The binder covered a mostly helical surface of a SKP1-like protein from Trifolium. This surface joined the target's N-terminal region to its C-terminal helices and mixed hydrophobic side chains with charged ones. The starting design was a 63-residue minibinder with three helices.

Target sequence: MSERFADITKTISVDDVDTISVHKMNSKMLEMVLEYCKNVKHNSGLMTDVELKDWIAQFLDVDPKTLLDLLTSACYMKVDSLMKLTWSKIDGMIKGKTPEEISEIFGAADN

Starting binder sequence: SELEAKILIKLITAGKIFIANGNSDDIYDIIIDLEKDLDKLEDDSEFKKKIKKAVLIFIKIIQ

A model of the two together, with the target as the first chain:
């Protein structure tokens, strides 16, 4: 079944945006993912559960385009909890909204 | 645009199903439809470029 996605991968693969963009985007996003891990996964009692949840809410309080980049980076680095939190936040932002409202939120180029 | 929003909805839906079930077969048709919608966008669209990157990474993860 993994081979079913090979054709899709070739179709959406971009010769002009190759793996360099995926590799290079990690500098800023890597720092964000590591900060998350530092405060969430390696926090040995520096924050209460309430303080930690509040920190996570503020950490994810970024513009929607940055949130999409963070989702991609969390998936790439296999930080499962961050991936789930980011996916859930984006789902909450789009749930119950029209396609036009969603396009406005995520800054789509089309009017 | 409506098309861009539908693409985002499909990507997020696929991710939610995969996270819940852990089975890439459940999301295959969603990814196919997503790719077809992506192909309709102009190649210089920043949204298209960003989503293509996200889809490629997602496919790599679920395989």
């Amino acid at each position: 079944m993994s081979e079913r996605f090979a054709d899709i991968t070739k179709t959406i693969s971009v010769d002009d945006v190759d793996t360099i963009s995926v590799h290079k985007m990690n500098s800023k996003m890597l720092e964000m993912v590591l900060e998350y891990c530092k405060n969430v996964k390696h926090n040995s009692g520096l924050m209460t559960d309430v303080e930690l949840k509040d920190w996570i809410a503020q950490f994810l309080d970024v513009d929607p385009k940055t949130l999409l980049d963070l989702l991609t980076s969390a998936c790439y680095m296999k930080v499962d909890s961050l991936m789930k939190l980011t996916w859930s936040k984006i789902d909450g932002m789009i749930k119950g909204k029209t396609p036009e409202e969603i396009s406005e939120i995520f800054g789509a180029a089309d009017n | 645009s409506e098309l861009e929003a539908k693409i985002l909805i499909k990507l997020i839906t696929a991710g939610k199903i995969f996270i819940a079930n852990g089975n890439s077969d459940d999301i295959y048709d969603i990814i196919i439809d997503l790719e077809k919608d992506l192909d309709k966008l102009e190649d210089d669209s920043e949204f298209k470029k960003k989503i293509k990157k996200a889809v490629l990474i997602f496919i790599k993860i679920i395989q």

All structures and outcomes below came from a structure prediction model, and no binding was measured. Each round mutated the running best and was compared with it. Mutated residues belong to the binder, and the partners they touched belong to the target.

## Round 1: I19P

Binder I19, in helix 1, rested against target K84. The predicted effect of replacing it with proline was negative, and the starting design was retained. The variant could not be placed reliably. Proline lacks a backbone amide hydrogen and may have distorted the helix.

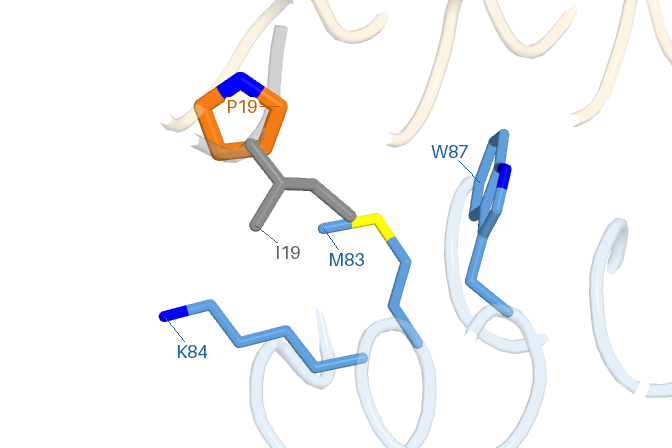
I19P, laid onto the earlier pose, near target M83, K84 and W87, with the old side chain gray, the new one orange and target residues blue. Dashes in these pictures mark polar contacts in a single prediction; only those that persist from model to model count as bonds in the text.

## Round 2: I12R, Y28W

Binder I12 in helix 1 packed against target W87, I90, D91 and I94, with a backbone hydrogen bond to W87. Y28 in helix 2 touched target R4 and F5 and hydrogen-bonded to the R4 backbone. The pair was predicted to diminish binding and was dropped. No dependable pose emerged. Arginine may have suited the largely nonpolar site poorly, although tryptophan also removed the tyrosine hydroxyl.

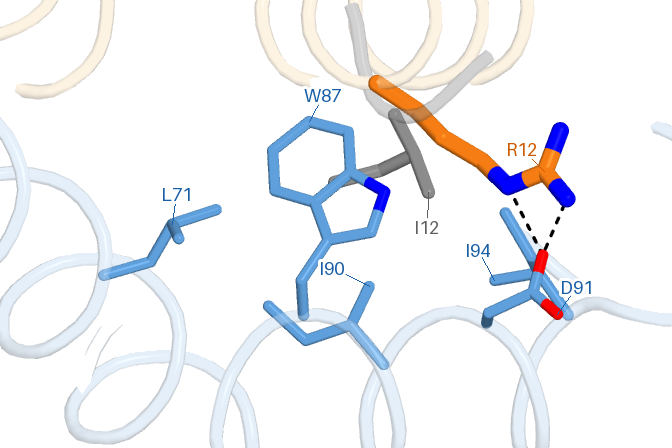
I12R beside target L71, W87, I90, D91 and I94.

## Round 3: D25W, I31K, A54K

In helix 2, D25 formed a salt bridge with target R4, and I31 contacted F5 and I8. A54 in helix 3 grazed T72. The triple mutant was inferior by the score and was discarded. Its placement was uncertain; losing the salt bridge or introducing charge at nonpolar contacts could have been responsible.

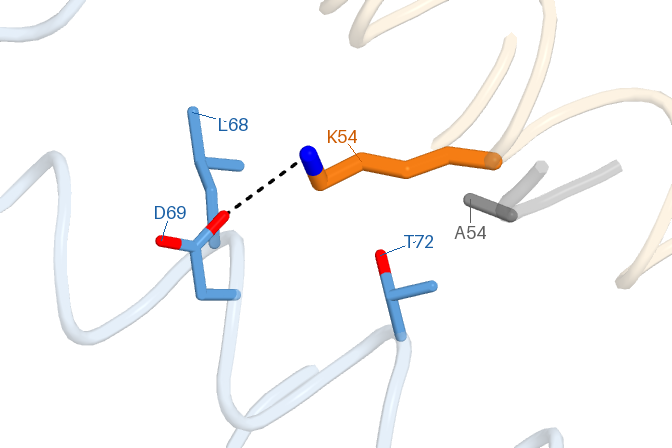
A54K near target L68, D69 and T72.

## Round 4: E2M

Binder E2, at the start of helix 1, lay against target P99. Methionine was predicted to be neutral, leaving the running best unchanged. The pose was too uncertain to interpret.

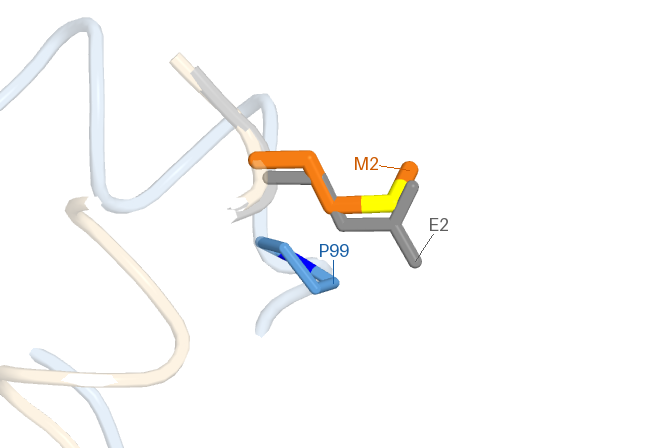
E2M next to target P99.

## Round 5: I9R, K16M, K50R

In helix 1, I9 contacted target I102, while K16 formed a salt bridge with D91 but sat near the like-charged K95. K50 in helix 3 only brushed K65 and D69. Together, the mutations were expected to enhance affinity, and the variant became the running best.

Binder R9 hydrogen-bonded to the target's K97 backbone, M16 packed against W87, S88 and D91, and R50 contacted L68 and formed a salt bridge with D69. These gains, with possible relief of repulsion from K95, apparently outweighed the loss of the K16 salt bridge, the I12 backbone hydrogen bond and binder S24's contact with F5. No single mutation could be credited.

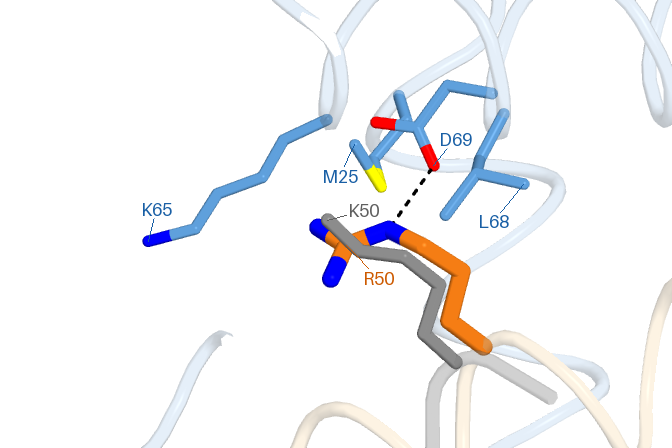
K50R with target M25, K65, L68 and D69.

## Round 6: I12F, M16Y

Binder I12 sat against target W87, I90, D91 and I94, and M16 against W87, S88 and D91. Making both aromatic was predicted to be strongly deleterious, so neither change was kept. The model found no convincing pose, perhaps because the rings crowded the surface around W87.

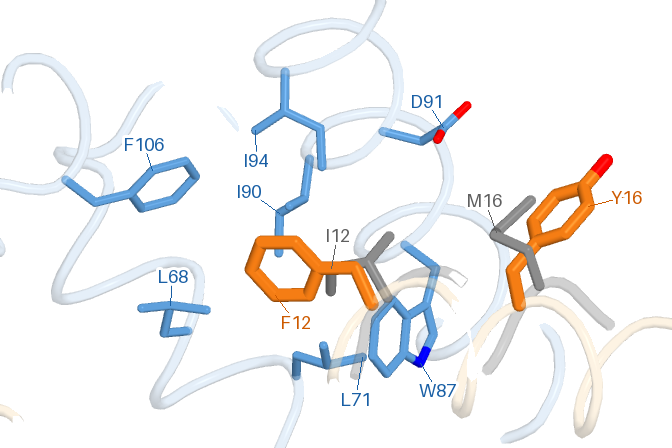
I12F and M16Y among target L68, L71, W87, I90, D91, I94 and F106.

## Round 7: A54L

Binder A54 in helix 3 made only marginal contact with target T72. Leucine was predicted to boost binding and was carried forward. It packed against both L71 and T72, probably filling space that alanine had left empty. The lysine tried here in round 3 offered length too, but carried a charge and came with other mutations.

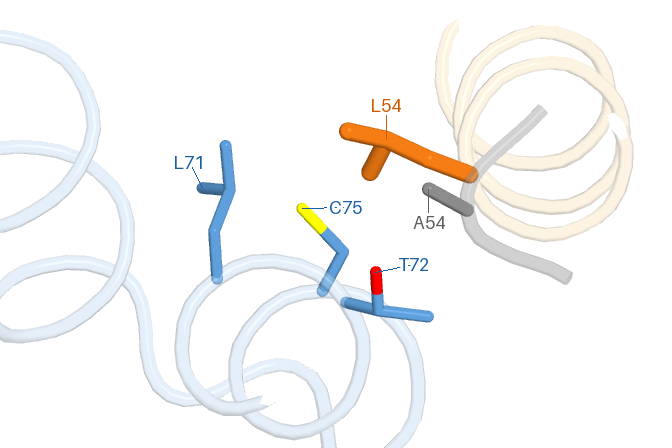
A54L beside target L71, T72 and C75.

## Round 8: L56E

Binder L56 in helix 3 contacted target I12. Glutamate left the score about the same and was not adopted. It found no stable partner, the pose shifted, and binder Y28, E35 and K52 lost contacts with target F5, I8 and I12, respectively. This N-terminal patch may have tolerated some loosening.

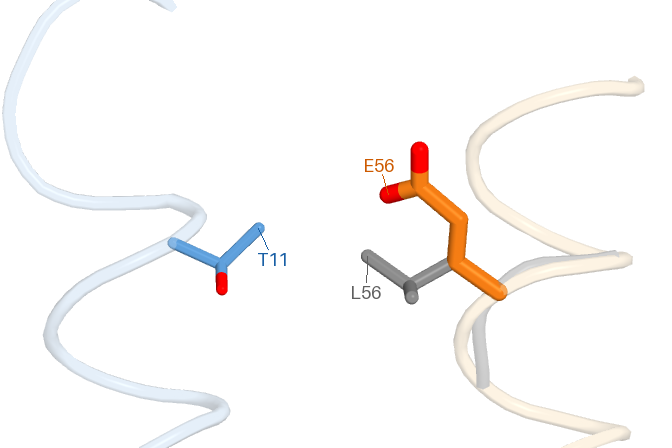
L56E near target T11, with the old binder laid onto the new pose.

## Round 9: E2R, I12Y

Binder E2 touched target P99, and binder I12 occupied the site formed by W87, I90, D91 and I94. The pair was expected to reduce affinity sharply and was rejected. No reliable complex was obtained. Crowding at position 12 was again plausible, although the charge reversal at position 2 was not tested alone.

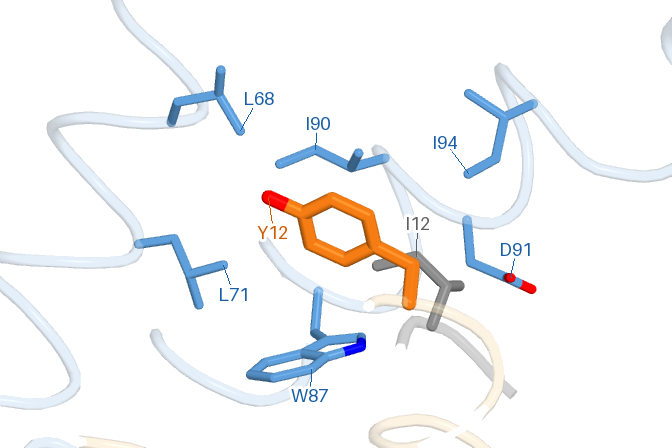
I12Y among target L68, L71, W87, I90, D91 and I94.

## Round 10: R9L, I12W, R50N

Binder R9 hydrogen-bonded to the target's K97 backbone, and I12 lay against W87 and its neighbors. R50 contacted L68 and the like-charged K65 and paired with D69. The predicted effect was strongly negative, and the running best stood. The pose was unresolved. Removing both arginines' polar interactions while enlarging residue 12 offered several possible causes.

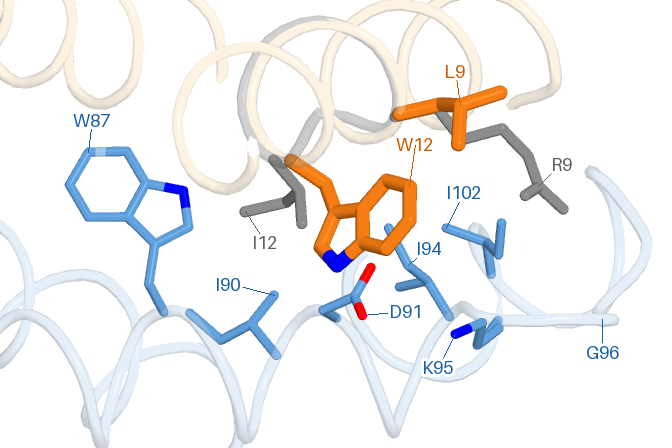
I12W and R9L, laid onto the earlier pose, near target W87, I90, D91, I94, K97's neighbor G96 and I102.

## Round 11: E4L, L8N, R9K

In helix 1, E4 had no persistent partner, L8 packed against target F106, and R9 bonded to the K97 backbone. This variant was far inferior by the score and was set aside. It could not be positioned with confidence. Asparagine may have been too polar beside F106, and lysine may not have reproduced arginine's hydrogen bond.

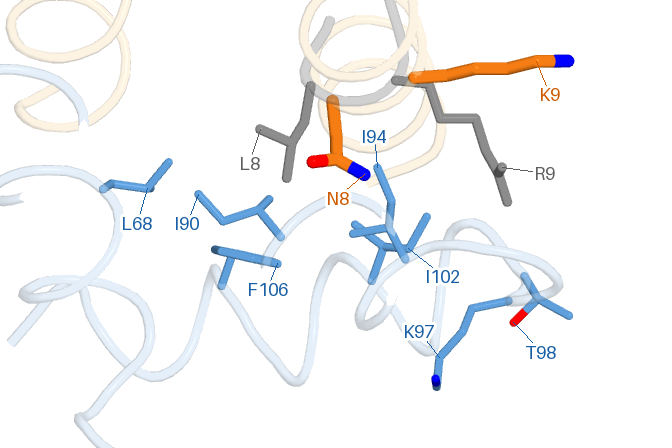
L8N and R9K, laid onto the earlier pose, near target L68, I94, K97, I102 and F106.

## Round 12: L8Y, E35R, D39W

Binder L8 contacted target F106. In helix 2, E35 touched target I8, and D39 had no regular partner. The combination was predicted to diminish binding greatly and was not kept.

Nevertheless, Y8 reached L68, I102 and F106, R35 kept I8 and hydrogen-bonded to T11, and W39 packed against T11. Elsewhere, binder Y28 gained target I8 and I61 gained M83, while R50 lost K65. The contacts did not explain the decline.

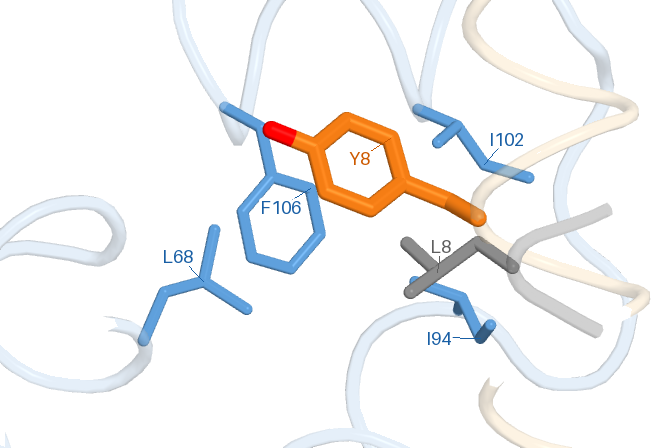
L8Y with target L68, I94, I102 and F106.

## Round 13: A5G

Binder A5 in helix 1 packed against target P99 and I102. Glycine was predicted to be beneficial and entered the running best. It only skimmed P99, I102 and S103, but binder E2 gained contact with E100, E4 hydrogen-bonded to S103, and K6 reached P99. Removing the methyl group may have let the helix settle differently, despite glycine's low helical propensity.

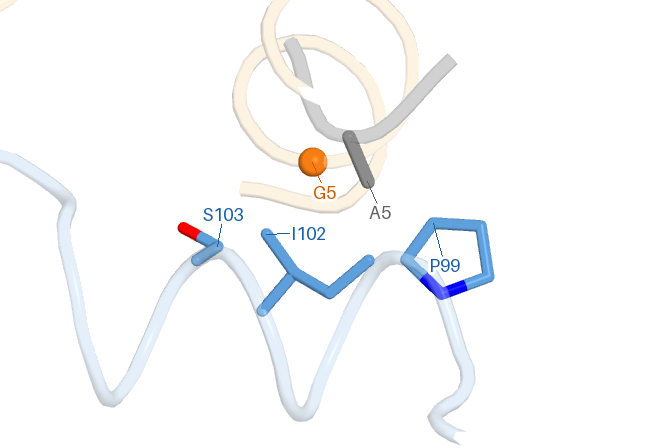
A5G facing target P99, I102 and S103.

## Round 14: E4L, G5A, F58S

Binder E4 hydrogen-bonded to target S103 and touched G107, G5 lay lightly against P99, I102 and S103, and F58 in helix 3 packed against W87. The set was predicted to be neutral and was not adopted.

L4 had no lasting contact, A5 packed against glycine's former neighbors, and S58 hardly reached W87. Binder S1, E2 and L8 lost interactions with S103, E100 and I102, respectively. The contacts did not account for this tolerance, which suggested that neither G5 nor F58 was indispensable.

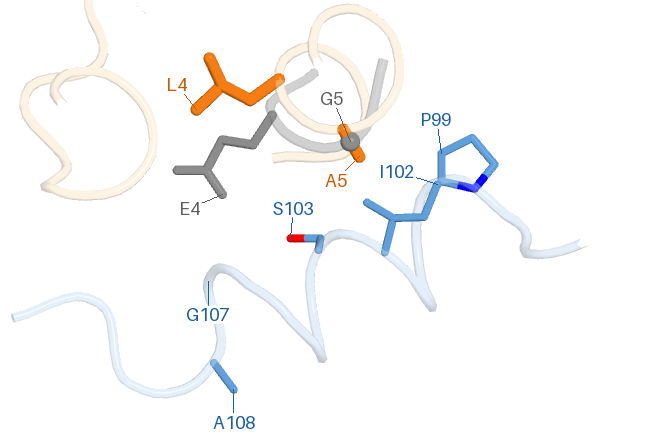
G5A and E4L near target P99, I102, S103, G107 and A108.

## Round 15: S1R, L8A, D39E

The backbone of binder S1, just before helix 1, hydrogen-bonded to target S103. L8 contacted I102 and F106, and D39 lacked a steady partner. These mutations were expected to reduce affinity and were dropped.

R1 kept the backbone bond, E39 touched T11, and G5 replaced E4 as a hydrogen-bonding partner of S103. A8 merely grazed I94 and I102, making lost hydrophobic packing the likeliest cause.

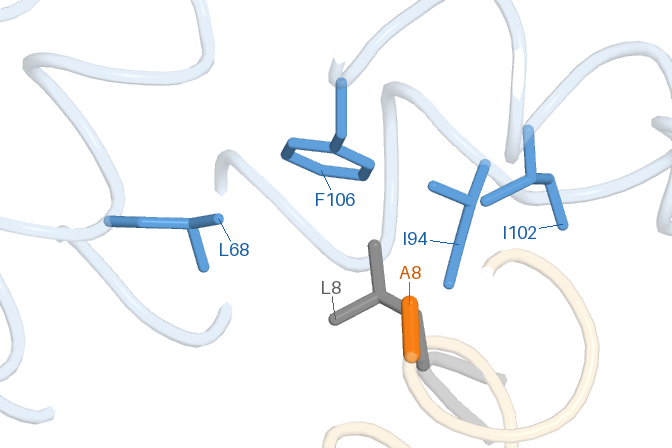
L8A with target L68, I94, I102 and F106.

## Round 16: I12V, E46N

Binder I12 packed against target W87, I90, D91 and I94 and again had its backbone bond to W87. E46 in helix 3 made no consistent contact. The predicted effect was positive, and both mutations were carried forward.

V12 retained only D91 and I94, while binder L11 gained W87 and R9 lost I102. N46 contacted D110. Valine may have eased a tight fit, and asparagine may have avoided repulsion from D110; their contributions were not separated.

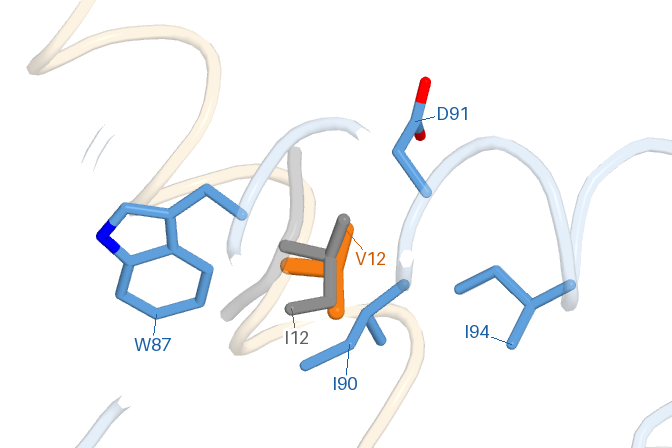
I12V beside target W87, I90, D91 and I94.

## Round 17: N46E, F58D

In helix 3, N46 touched target D110 and F58 rested on W87. The two acidic substitutions were predicted to be highly deleterious and were discarded.

E46 lost its partner, D58 contacted C75, and the pose shifted. Binder Y28 and R50 lost packing against M1 and D69, and E2 moved away from E100. Because a variant with serine at 58 had been tolerated, charge in nonpolar surroundings was a likelier problem than loss of the ring, though N46E may have contributed.

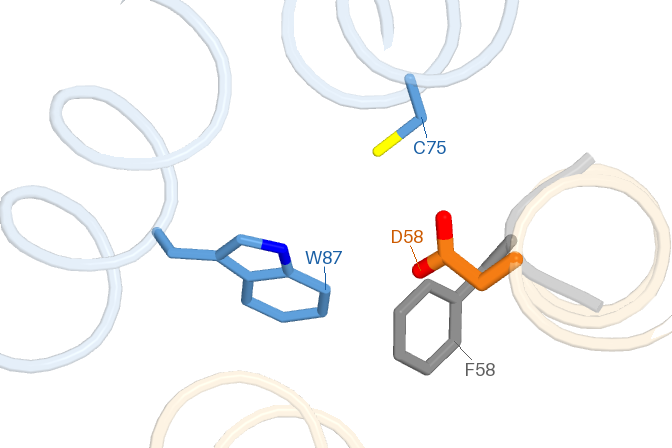
F58D near target C75 and W87.

## Round 18: F47Q

Binder F47 in helix 3 made slight contact with target F106 and G107. Glutamine was inferior by the score, so phenylalanine stayed.

Q47 hydrogen-bonded to the F106 backbone, and R9 gained I94 and I102. However, R50 approached the like-charged K65, and binder Y28 and Q63 lost M1 and F5. The phenyl ring may have supported the binder's own packing.

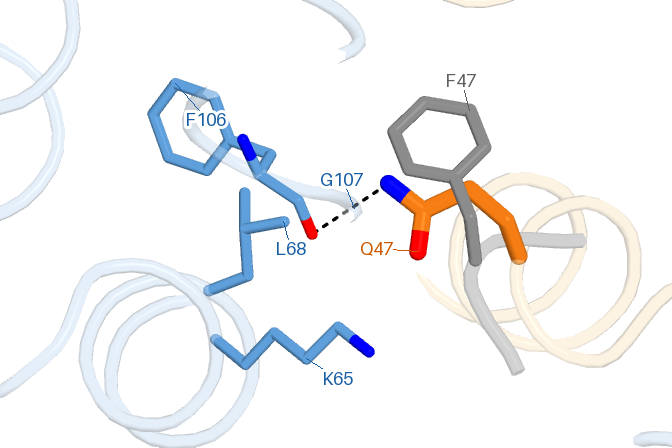
F47Q with target K65, L68, F106 and G107.

## Round 19: E4L, K60S

Binder E4 hydrogen-bonded to target S103, and K60 in helix 3 brushed F5. No appreciable change in affinity was expected from the pair, and the running best was retained. L4 packed against S103 and F106, G5 gained a backbone bond to S103, and S60 had no stable contact. The new interactions may simply have offset the old.

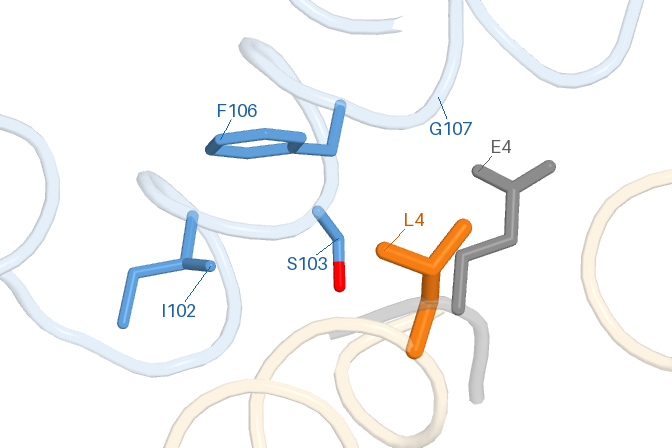
E4L beside target I102, S103, F106 and G107.

## The best design and the target's preferences

The round 16 design, carrying A5G, I9R, I12V, K16M, E46N, K50R and A54L, was the best overall. It was far superior to the start by the score, and its interface was predicted with confidence.

Final binder sequence: SELEGKILRKLVTAGMIFIANGNSDDIYDIIIDLEKDLDKLEDDSNFKKRIKKLVLIFIKIIQ

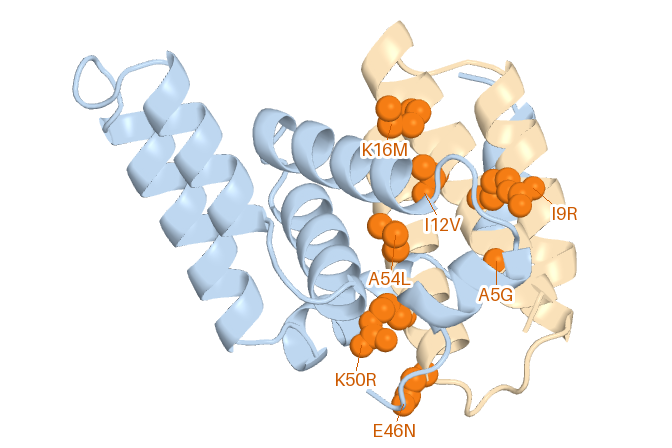
The final complex, with the target pale blue, the binder pale orange and the side chains that differ from the start as orange spheres.

The predictions favored hydrophobic side chains of moderate size along binder helix 1: leucine at 8 against target I102 and F106, valine at 12 against D91 and I94, and methionine at 16 and isoleucine at 19 near W87. Glycine at 5 was preferred when tested alone. In helix 3, they favored leucine at 54 against target L71 and T72, phenylalanine at 47, and an uncharged residue at 58 near W87.

The favored polar residues were arginine at 9 for the target's K97 backbone, arginine at 50 for D69, and asparagine at 46 beside D110, although each arrived with other mutations. Binder positions 4, 56 and 60 appeared more permissive.

The predictions argued against proline at 19 and glutamine at 47. Less directly, since these were tried only in combinations, they disfavored aromatic residues or arginine at 12, asparagine, tyrosine or alanine at 8, and aspartate at 58. Overall, they favored side chains matched to the available space and local charge, and additional contacts alone did not ensure better predicted binding.